Mutating a nanobody against RQC P-site tRNA stabilizing factor

The target is the RQC P-site tRNA stabilizing factor from Eubacteriales, or possibly one domain of it. The binder, a nanobody, meets it at a site of loop, helix and strand residues, where hydrophobic side chains lie beside a glutamate.

Target sequence: MRLDRWLKVSRLIRRRPIATNMCWGGRVKLNDVPAKPSAQVKVGDVIEVNYGRRLLRVQVEMVQESMPPQLAPMMYKVLYEHREPEPLEFYD

Starting nanobody: QVQLVESGGGLVQPGRSLRLSCAASGYSKIIILMAWYRQAPGKQRELVASILLTGRTAYADSVKGRFTISRDNGKNTVYLQMNSLKPEDTAVYYCNVDNTPYWGQGTQVTVSS

The two are predicted to dock like this:
């Protein structure tokens, strides 16, 4: 399965064109190598996604052409996540 | 084609336990994901629990701590241990494999005093 499709089906990147652009932009690594959107994904692969303020590293547990939102998180295991905290707001 | 046979349902009092089983046959691939769903009258079928081939599980919030999913990979069979049953658990329970469109007849669970 193509990397950009897997990212969409797993809902790590909700829209396919965004997944494709992030791969070409070097924001997605497959087994620690920046990967083209056409790269093939298999169970056991490690995918790292750089969203900017968030870095997510997952291991692929399932490859499927479709998955409902409730089951999509079962397609991967989170290995590492870094998220920059939002600035504290001094509200009114 | 894929056949799914659920069993183990029944009528029980609140606070009691039931153990459901589902055997899958006719599936030519290794089953990666097994799941239990339930459907109460007039409601949509909802996900209850899921288990991967590796043993990793997930549960609906309404059943966490009360229900336990398990599987026997050699028999392509998934189980649901349902403890501390409540009237709101009353439903027909269905299993599913690999998010395929195949469904069995289900097994009725009724929790009533």
């Amino acid at each position: 399965m193509r990397l950009d499709r897997w990212l969409k089906v797993s809902r790590l990147i909700r829209r396919r064109p965004i997944a494709t652009n992030m791969c070409w932009g070097g924001r997605v690594k497959l087994n620690d190598v920046p990967a083209k959107p056409s790269a093939q994904v298999k169970v056991g692969d490690v995918i790292e996604v750089n969203y900017g303020r968030r870095l997510l590293r997952v291991q692929v547990e399932m490859v499927q052409e479709s998955m409902p939102p409730q089951l999509a998180p079962m397609m991967y295991k989170v290995l590492y996540e870094h998220r920059e905290p939002e600035p504290l707001e001094f509200y009114d | 084609q894929v056949q799914l046979v659920e069993s183990g349902g029944g009528l029980v009092q609140p606070g009691r336990s039931l153990r459901l089983s589902c055997a899958a046959s006719g599936y030519s691939k290794i089953i990666i994901l097994m799941a239990w769903y339930r459907q109460a009258p007039g409601k949509q079928r909802e996900l209850v629990a899921s288990i991967l081939l590796t043993g990793r599980t997930a549960y609906a919030d309404s059943v966490k701590g009360r229900f336990t999913i398990s599987r026997d990979n050699g028999k392509n069979t998934v189980y649901l241990q349902m403890n501390s049953l409540k009237p709101e658990d009353t439903a027909v329970y269905y299993c599913n494999v690999d998010n395929t469109p195949y469904w069995g007849q289900g097994t009725q669970v009724t929790v009533s005093s």

Every structure and every change in binding described here is computed rather than measured. Residues are numbered sequentially along each chain, not by an antibody scheme. Each variant is built on, and compared with, the best design so far, initially the starting nanobody.

Problem: The binder's Ile32, in CDR1, rests against target Met62. What happens to predicted binding with I32V?

Solution: It is roughly unchanged, and Ile32 stays. Valine still reaches Met62, so isoleucine's extra carbon appears to add little.

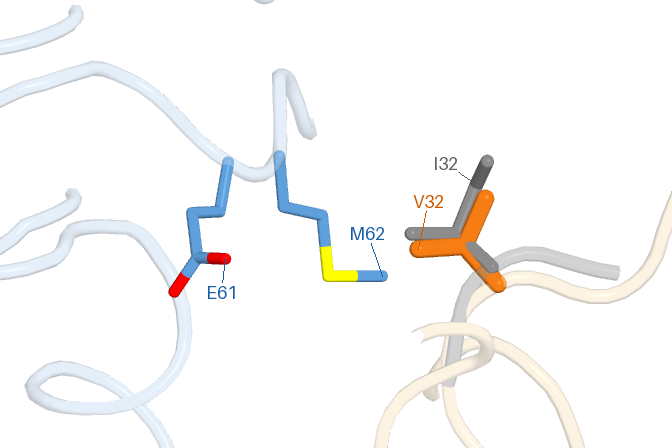
I32V near target Glu61 and Met62, with the old side chain gray, the new one orange and target residues blue. Only one of the repeated predictions is pictured each time, with dashes for its possible hydrogen bonds; some don't hold up in repeat predictions, and the text doesn't count them.

Problem: Leu33 in CDR1 contacts target Met62, Leu71 and Met74, while Ile51 in CDR2 only grazes Met74. Should L33G/I51L go into affinity maturation?

Solution: No; it is predicted to undermine binding severely. No reliable bound arrangement emerges. Glycine removes a side chain spanning three hydrophobic residues, a plausible cause, though either mutation could contribute.

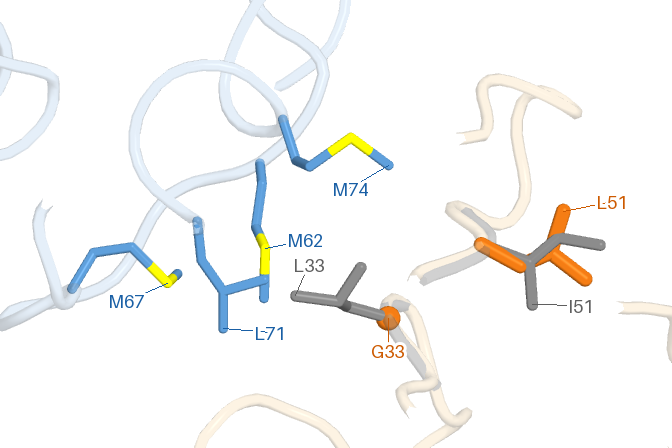
L33G/I51L overlaid on the earlier pose, with target Met62, Met67, Leu71 and Met74.

Problem: In CDR2, Ser50 brushes target Leu71 and Met74. The binder's Arg56 forms a salt bridge with target Glu61, hydrogen-bonds to the backbone of Pro73, Met74 and Tyr76, and lies against Met74. Is there any binding penalty from S50L/R56A?

Solution: Yes, a large predicted penalty. The nanobody's placement becomes uncertain. Alanine cannot supply arginine's polar bonds, and leucine may crowd the interface, but their effects are not separated.

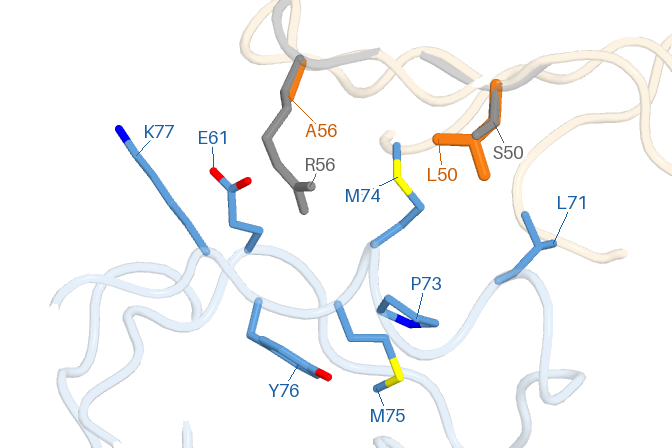
S50L/R56A overlaid on the earlier pose, with target residues including Glu61, Leu71, Met74 and Tyr76.

Problem: The binder's Leu33 sits among target Met62, Leu71 and Met74, and Asn99 in CDR3 touches target Met67 and Pro68. Is binding with L33I/N99T tighter, looser or the same?

Solution: Much looser, by prediction. The complex cannot be modelled with confidence. Both new side chains branch close to the backbone and may fit awkwardly, though neither can be singled out.

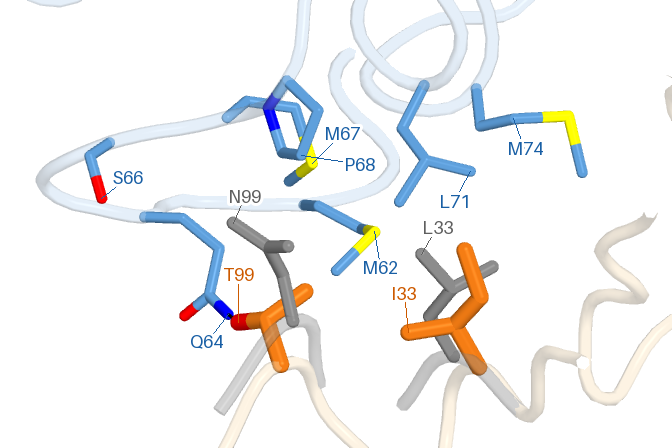
L33I/N99T with target residues including Met62, Met67, Pro68 and Leu71.

Problem: N99Y replaces the binder asparagine lying against target Met67 and Pro68. Would this variant bind more weakly than the best design so far, or more strongly?

Solution: Probably neither; predicted binding is about equal, and Asn99 stays. Tyrosine meets the same residues, apparently fitting without adding anything useful.

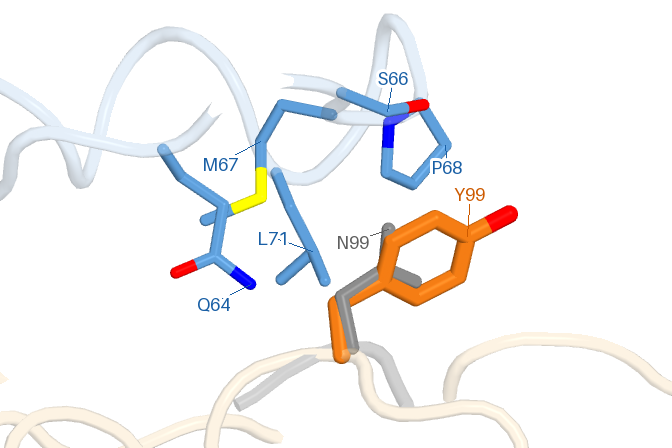
N99Y beside target Gln64, Ser66, Met67, Pro68 and Leu71.

Problem: Leu52 in CDR2 contacts target Glu61 and Met74. Asp98 in CDR3 touches target Met62 and makes a backbone hydrogen bond to Gln64. Does L52W/D98T make the nanobody bind better?

Solution: No, predicted binding is far worse. No convincing complex results. Tryptophan may be too bulky here, although the change from aspartate could also matter.

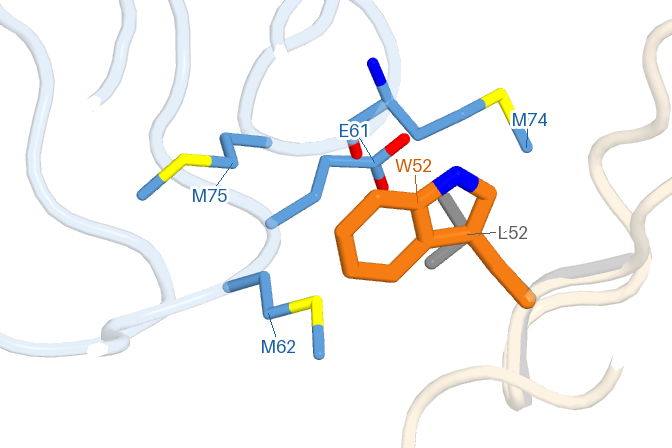
L52W overlaid on the earlier pose, with target Glu61, Met62, Met74 and Met75.

Problem: The binder's Ile51 has only marginal contact with target Met74. What happens to binding with I51L alone?

Solution: It is predicted to weaken, and the bound position becomes doubtful. The contacts do not explain this; isoleucine may support the shape of CDR2. The loss is smaller than with L33G/I51L, suggesting that L33G does harm of its own.

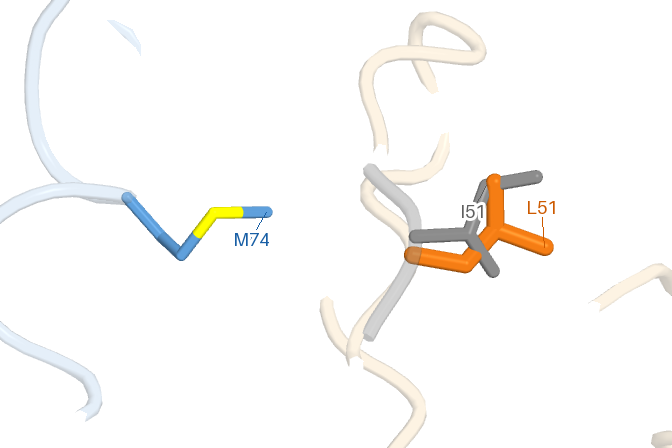
I51L beside target Met74.

Problem: I51F puts an aromatic ring in place of that same binder isoleucine, at the fringe of target Met74. Should it go into affinity maturation?

Solution: No; computed binding falls sharply, with no dependable placement on the target. As both leucine and phenylalanine fare poorly, this position seems to need isoleucine's shape as well as its hydrophobicity.

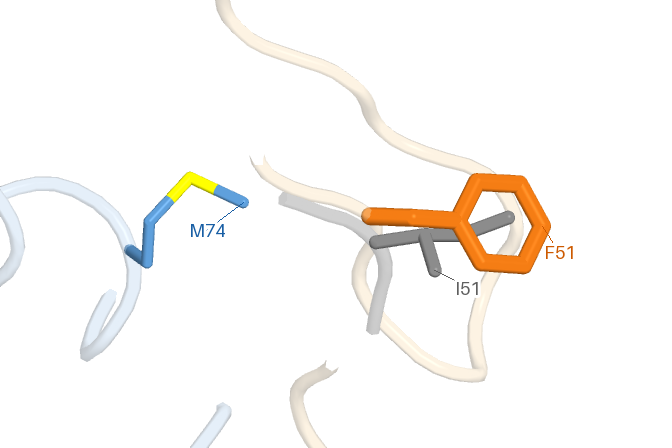
I51F beside target Met74.

Problem: The binder's Arg56 links target Glu61 with the backbone of Pro73, Met74 and Tyr76. Does R56K carry a binding penalty?

Solution: Yes, a heavy one in the prediction, leaving no trustworthy pose. Lysine keeps the positive charge but lacks the broad guanidinium group, which probably lets arginine bond to several partners at once.

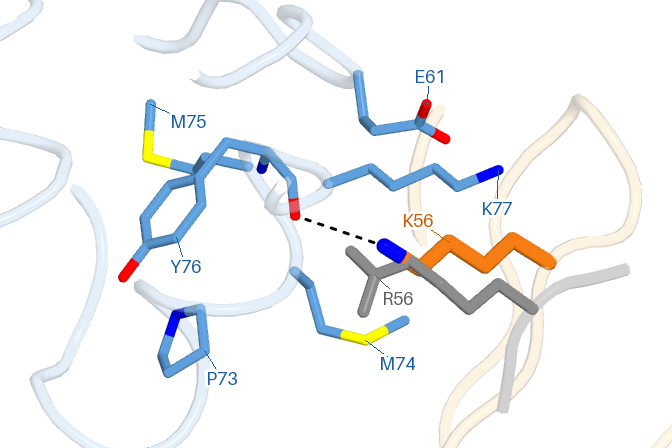
R56K with target residues including Glu61, Pro73, Met74 and Tyr76.

Problem: The binder's Ile32 leans on target Met62, and its Asn99 on target Met67 and Pro68. What is the verdict on I32T/N99K: tighter, looser or the same?

Solution: Far looser, as modelled. How the chains would meet is unclear. A hydroxyl and a charge both arrive beside hydrophobic target residues, and either might be costly.

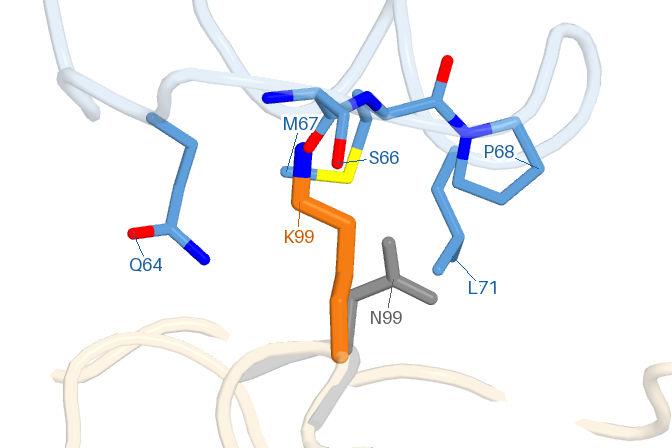
N99K overlaid on the earlier pose, with target Gln64, Ser66, Met67, Pro68 and Leu71.

Problem: The binder's Leu33 nestles against target Met62, Leu71 and Met74. Would the L33F variant bind more weakly or more strongly?

Solution: Much more weakly, the prediction suggests, and no clear binding mode appears. Together with the paired mutations to glycine and isoleucine, this hints at a space closely matched to leucine.

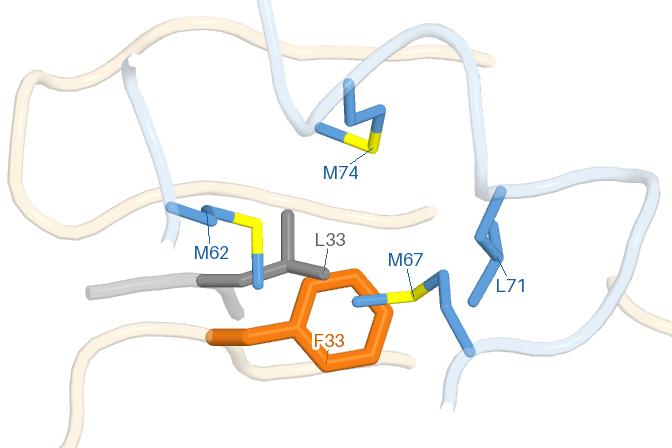
L33F among target Met62, Met67, Leu71 and Met74.

Problem: The binder's Leu52 lies against target Glu61 and Met74. Does L52F improve binding?

Solution: No, expected binding drops steeply. The nanobody cannot be placed reliably. As in the variant containing L52W, an aromatic ring may need more room than this position offers.

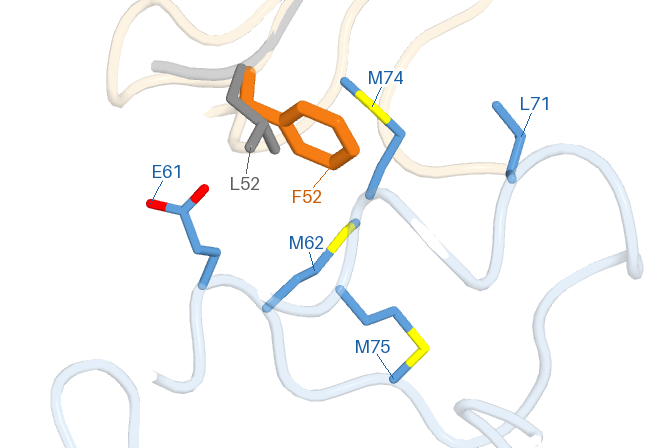
L52F overlaid on the earlier pose, with target residues including Glu61, Met62 and Met74.

Problem: The binder's Asn99 contacts target Met67 and Pro68. What happens to binding if we go with N99W?

Solution: Predicted binding gets weaker, and the pose is uncertain. Since tyrosine is tolerated, the likely difficulty is the size or shape of tryptophan's double ring.

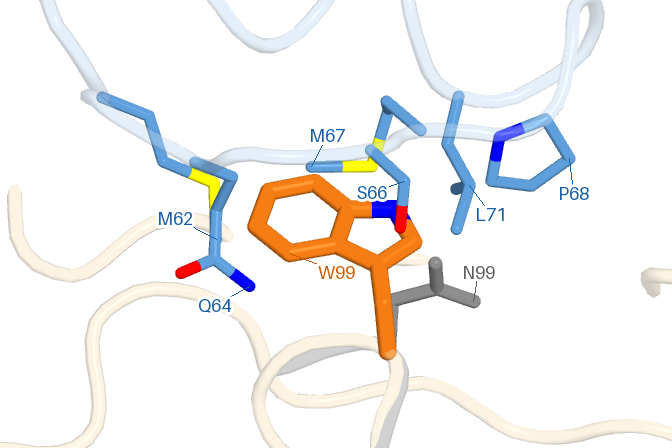
N99W overlaid on the earlier pose, with target residues including Ser66, Met67 and Pro68.

Problem: Ala58 in CDR2 touches target Met74. Does A58E belong in an affinity-maturation round?

Solution: No; modelled binding suffers greatly, and no credible complex is found. Pressing a charged carboxylate against methionine is probably unfavorable. The starting nanobody remains the best design so far.

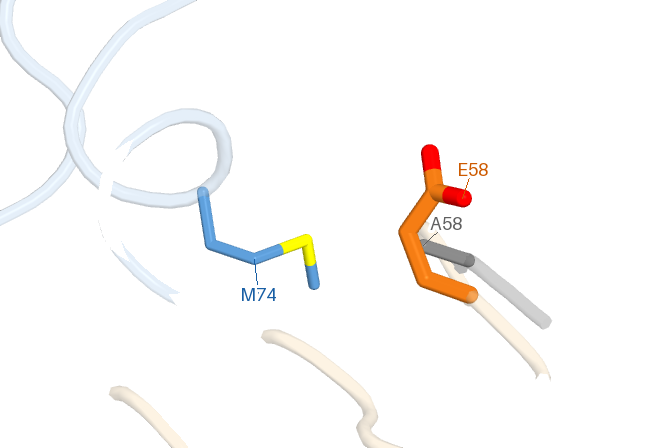
A58E beside target Met74.

Problem: The binder's Leu52 contacts target Glu61 and Met74, and its Ala58 also meets Met74. Is there any binding penalty from L52I/A58M?

Solution: None; it brings a large predicted bonus, and both mutations are carried forward. Ile52 and Met58 each press on target Met74, and the binder's Thr54 gains a hydrogen bond to target Glu61. The pair may enclose Met74 more snugly and settle CDR2, but neither mutation can be credited alone.

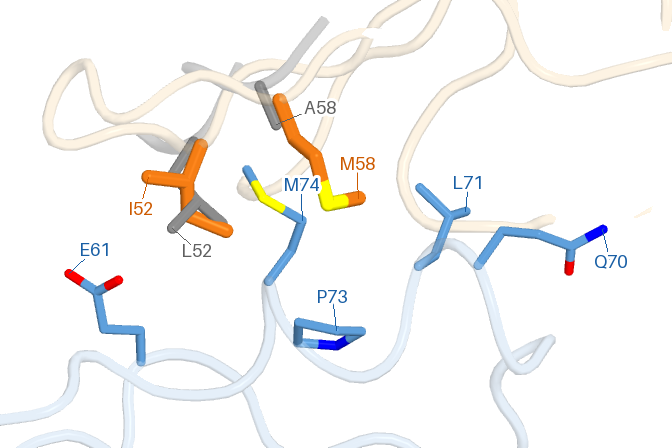
L52I/A58M with target Glu61, Gln70, Leu71, Pro73 and Met74.

Problem: In this updated binder, Ile32 still rests on target Met62. Is binding with I32Y tighter, looser or the same?

Solution: Tighter, by prediction, so I32Y joins the best design so far. Tyr32 keeps the Met62 contact and reaches target Val43, while the binder's Ile52 now meets Met62 too. The ring probably covers hydrophobic surface beyond the reach of isoleucine or valine.

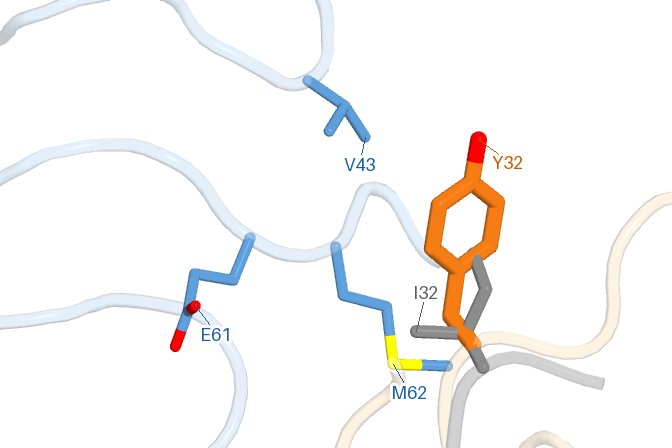
I32Y near target Val43, Glu61 and Met62.

Problem: The binder's Tyr32 covers target Val43 and Met62, while its Arg56 bonds to target Glu61 and the backbone around Met74. Would Y32R/R56T bind more weakly or more strongly?

Solution: More weakly, the prediction indicates, so neither mutation is kept. Arg32 touches Val43 and forms a salt bridge with Glu61 plus a hydrogen bond to its backbone, but Thr56 scarcely reaches Met74. The relocated salt bridge apparently cannot make up for losing Arg56's backbone bonds and Tyr32's contact with Met62.

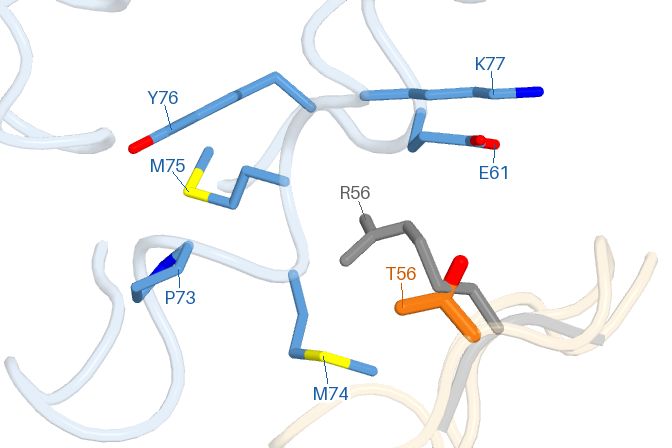
R56T with target residues including Glu61, Pro73, Met74 and Tyr76.

Problem: Ile30 in CDR1 makes no lasting contact with the target, whereas Thr54 in CDR2 both touches and hydrogen-bonds to target Glu61. Does I30R/T54S make the nanobody bind better?

Solution: No, predicted binding stays about the same, and the pair is not adopted. Arg30 likewise finds no consistent partner. Serine loses the packing but retains the hydrogen bond, suggesting that the hydroxyl matters more than threonine's methyl group.

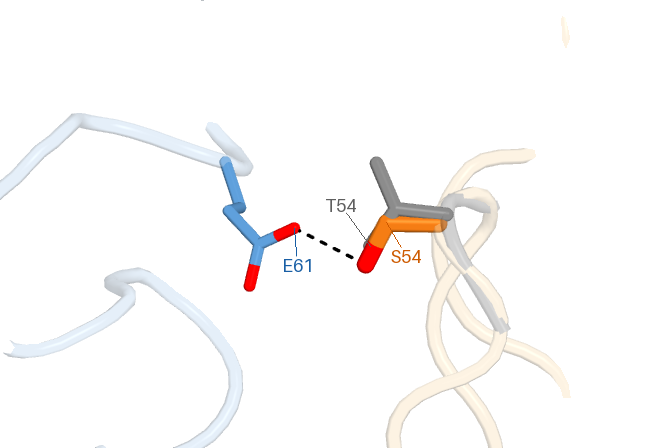
T54S beside target Glu61.

The best design overall carries I32Y/L52I/A58M. It is predicted to bind far better than the starting nanobody, and its interface is modelled with confidence.

Final sequence: QVQLVESGGGLVQPGRSLRLSCAASGYSKIIYLMAWYRQAPGKQRELVASIILTGRTMYADSVKGRFTISRDNGKNTVYLQMNSLKPEDTAVYYCNVDNTPYWGQGTQVTVSS

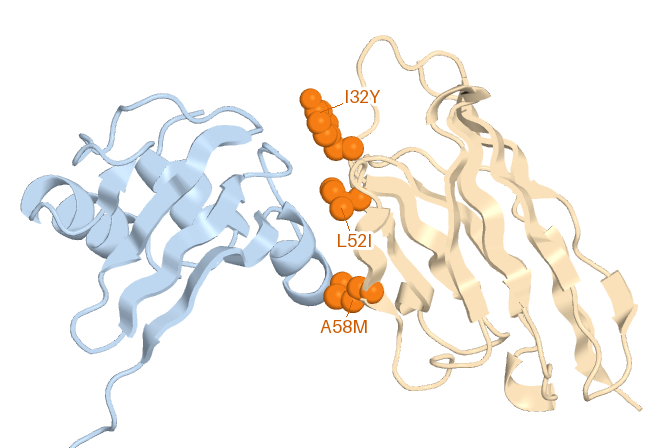
The whole final complex, with the target pale blue, the binder pale orange and the I32Y/L52I/A58M side chains as orange spheres.

The predictions favor a binder that covers the target's Met62, Leu71 and Met74 with closely fitting aliphatic side chains. On the nanobody, that means leucine at 33 and the combination of isoleucine at 52 with methionine at 58, alongside framework Leu47 against target Gln70 and Leu71. Binder position 32 has room for a ring, and tyrosine there extends the coverage to target Val43.

Among polar contacts, the predictions favor arginine at binder position 56, engaging both Glu61 and the target backbone, and appear to accept either threonine or serine at 54 as a partner for Glu61. In CDR3, Asp98 and Asn99 hold the target loop from Met62 to Pro68, with tyrosine an acceptable substitute at 99.

The binder changes to avoid, by these predictions, are aromatic rings at 33, 51 and 52, tryptophan at 99 and glutamate at 58. Even the conservative mutations R56K and I51L weaken computed binding, so matching charge or hydrophobicity alone seems not to be enough.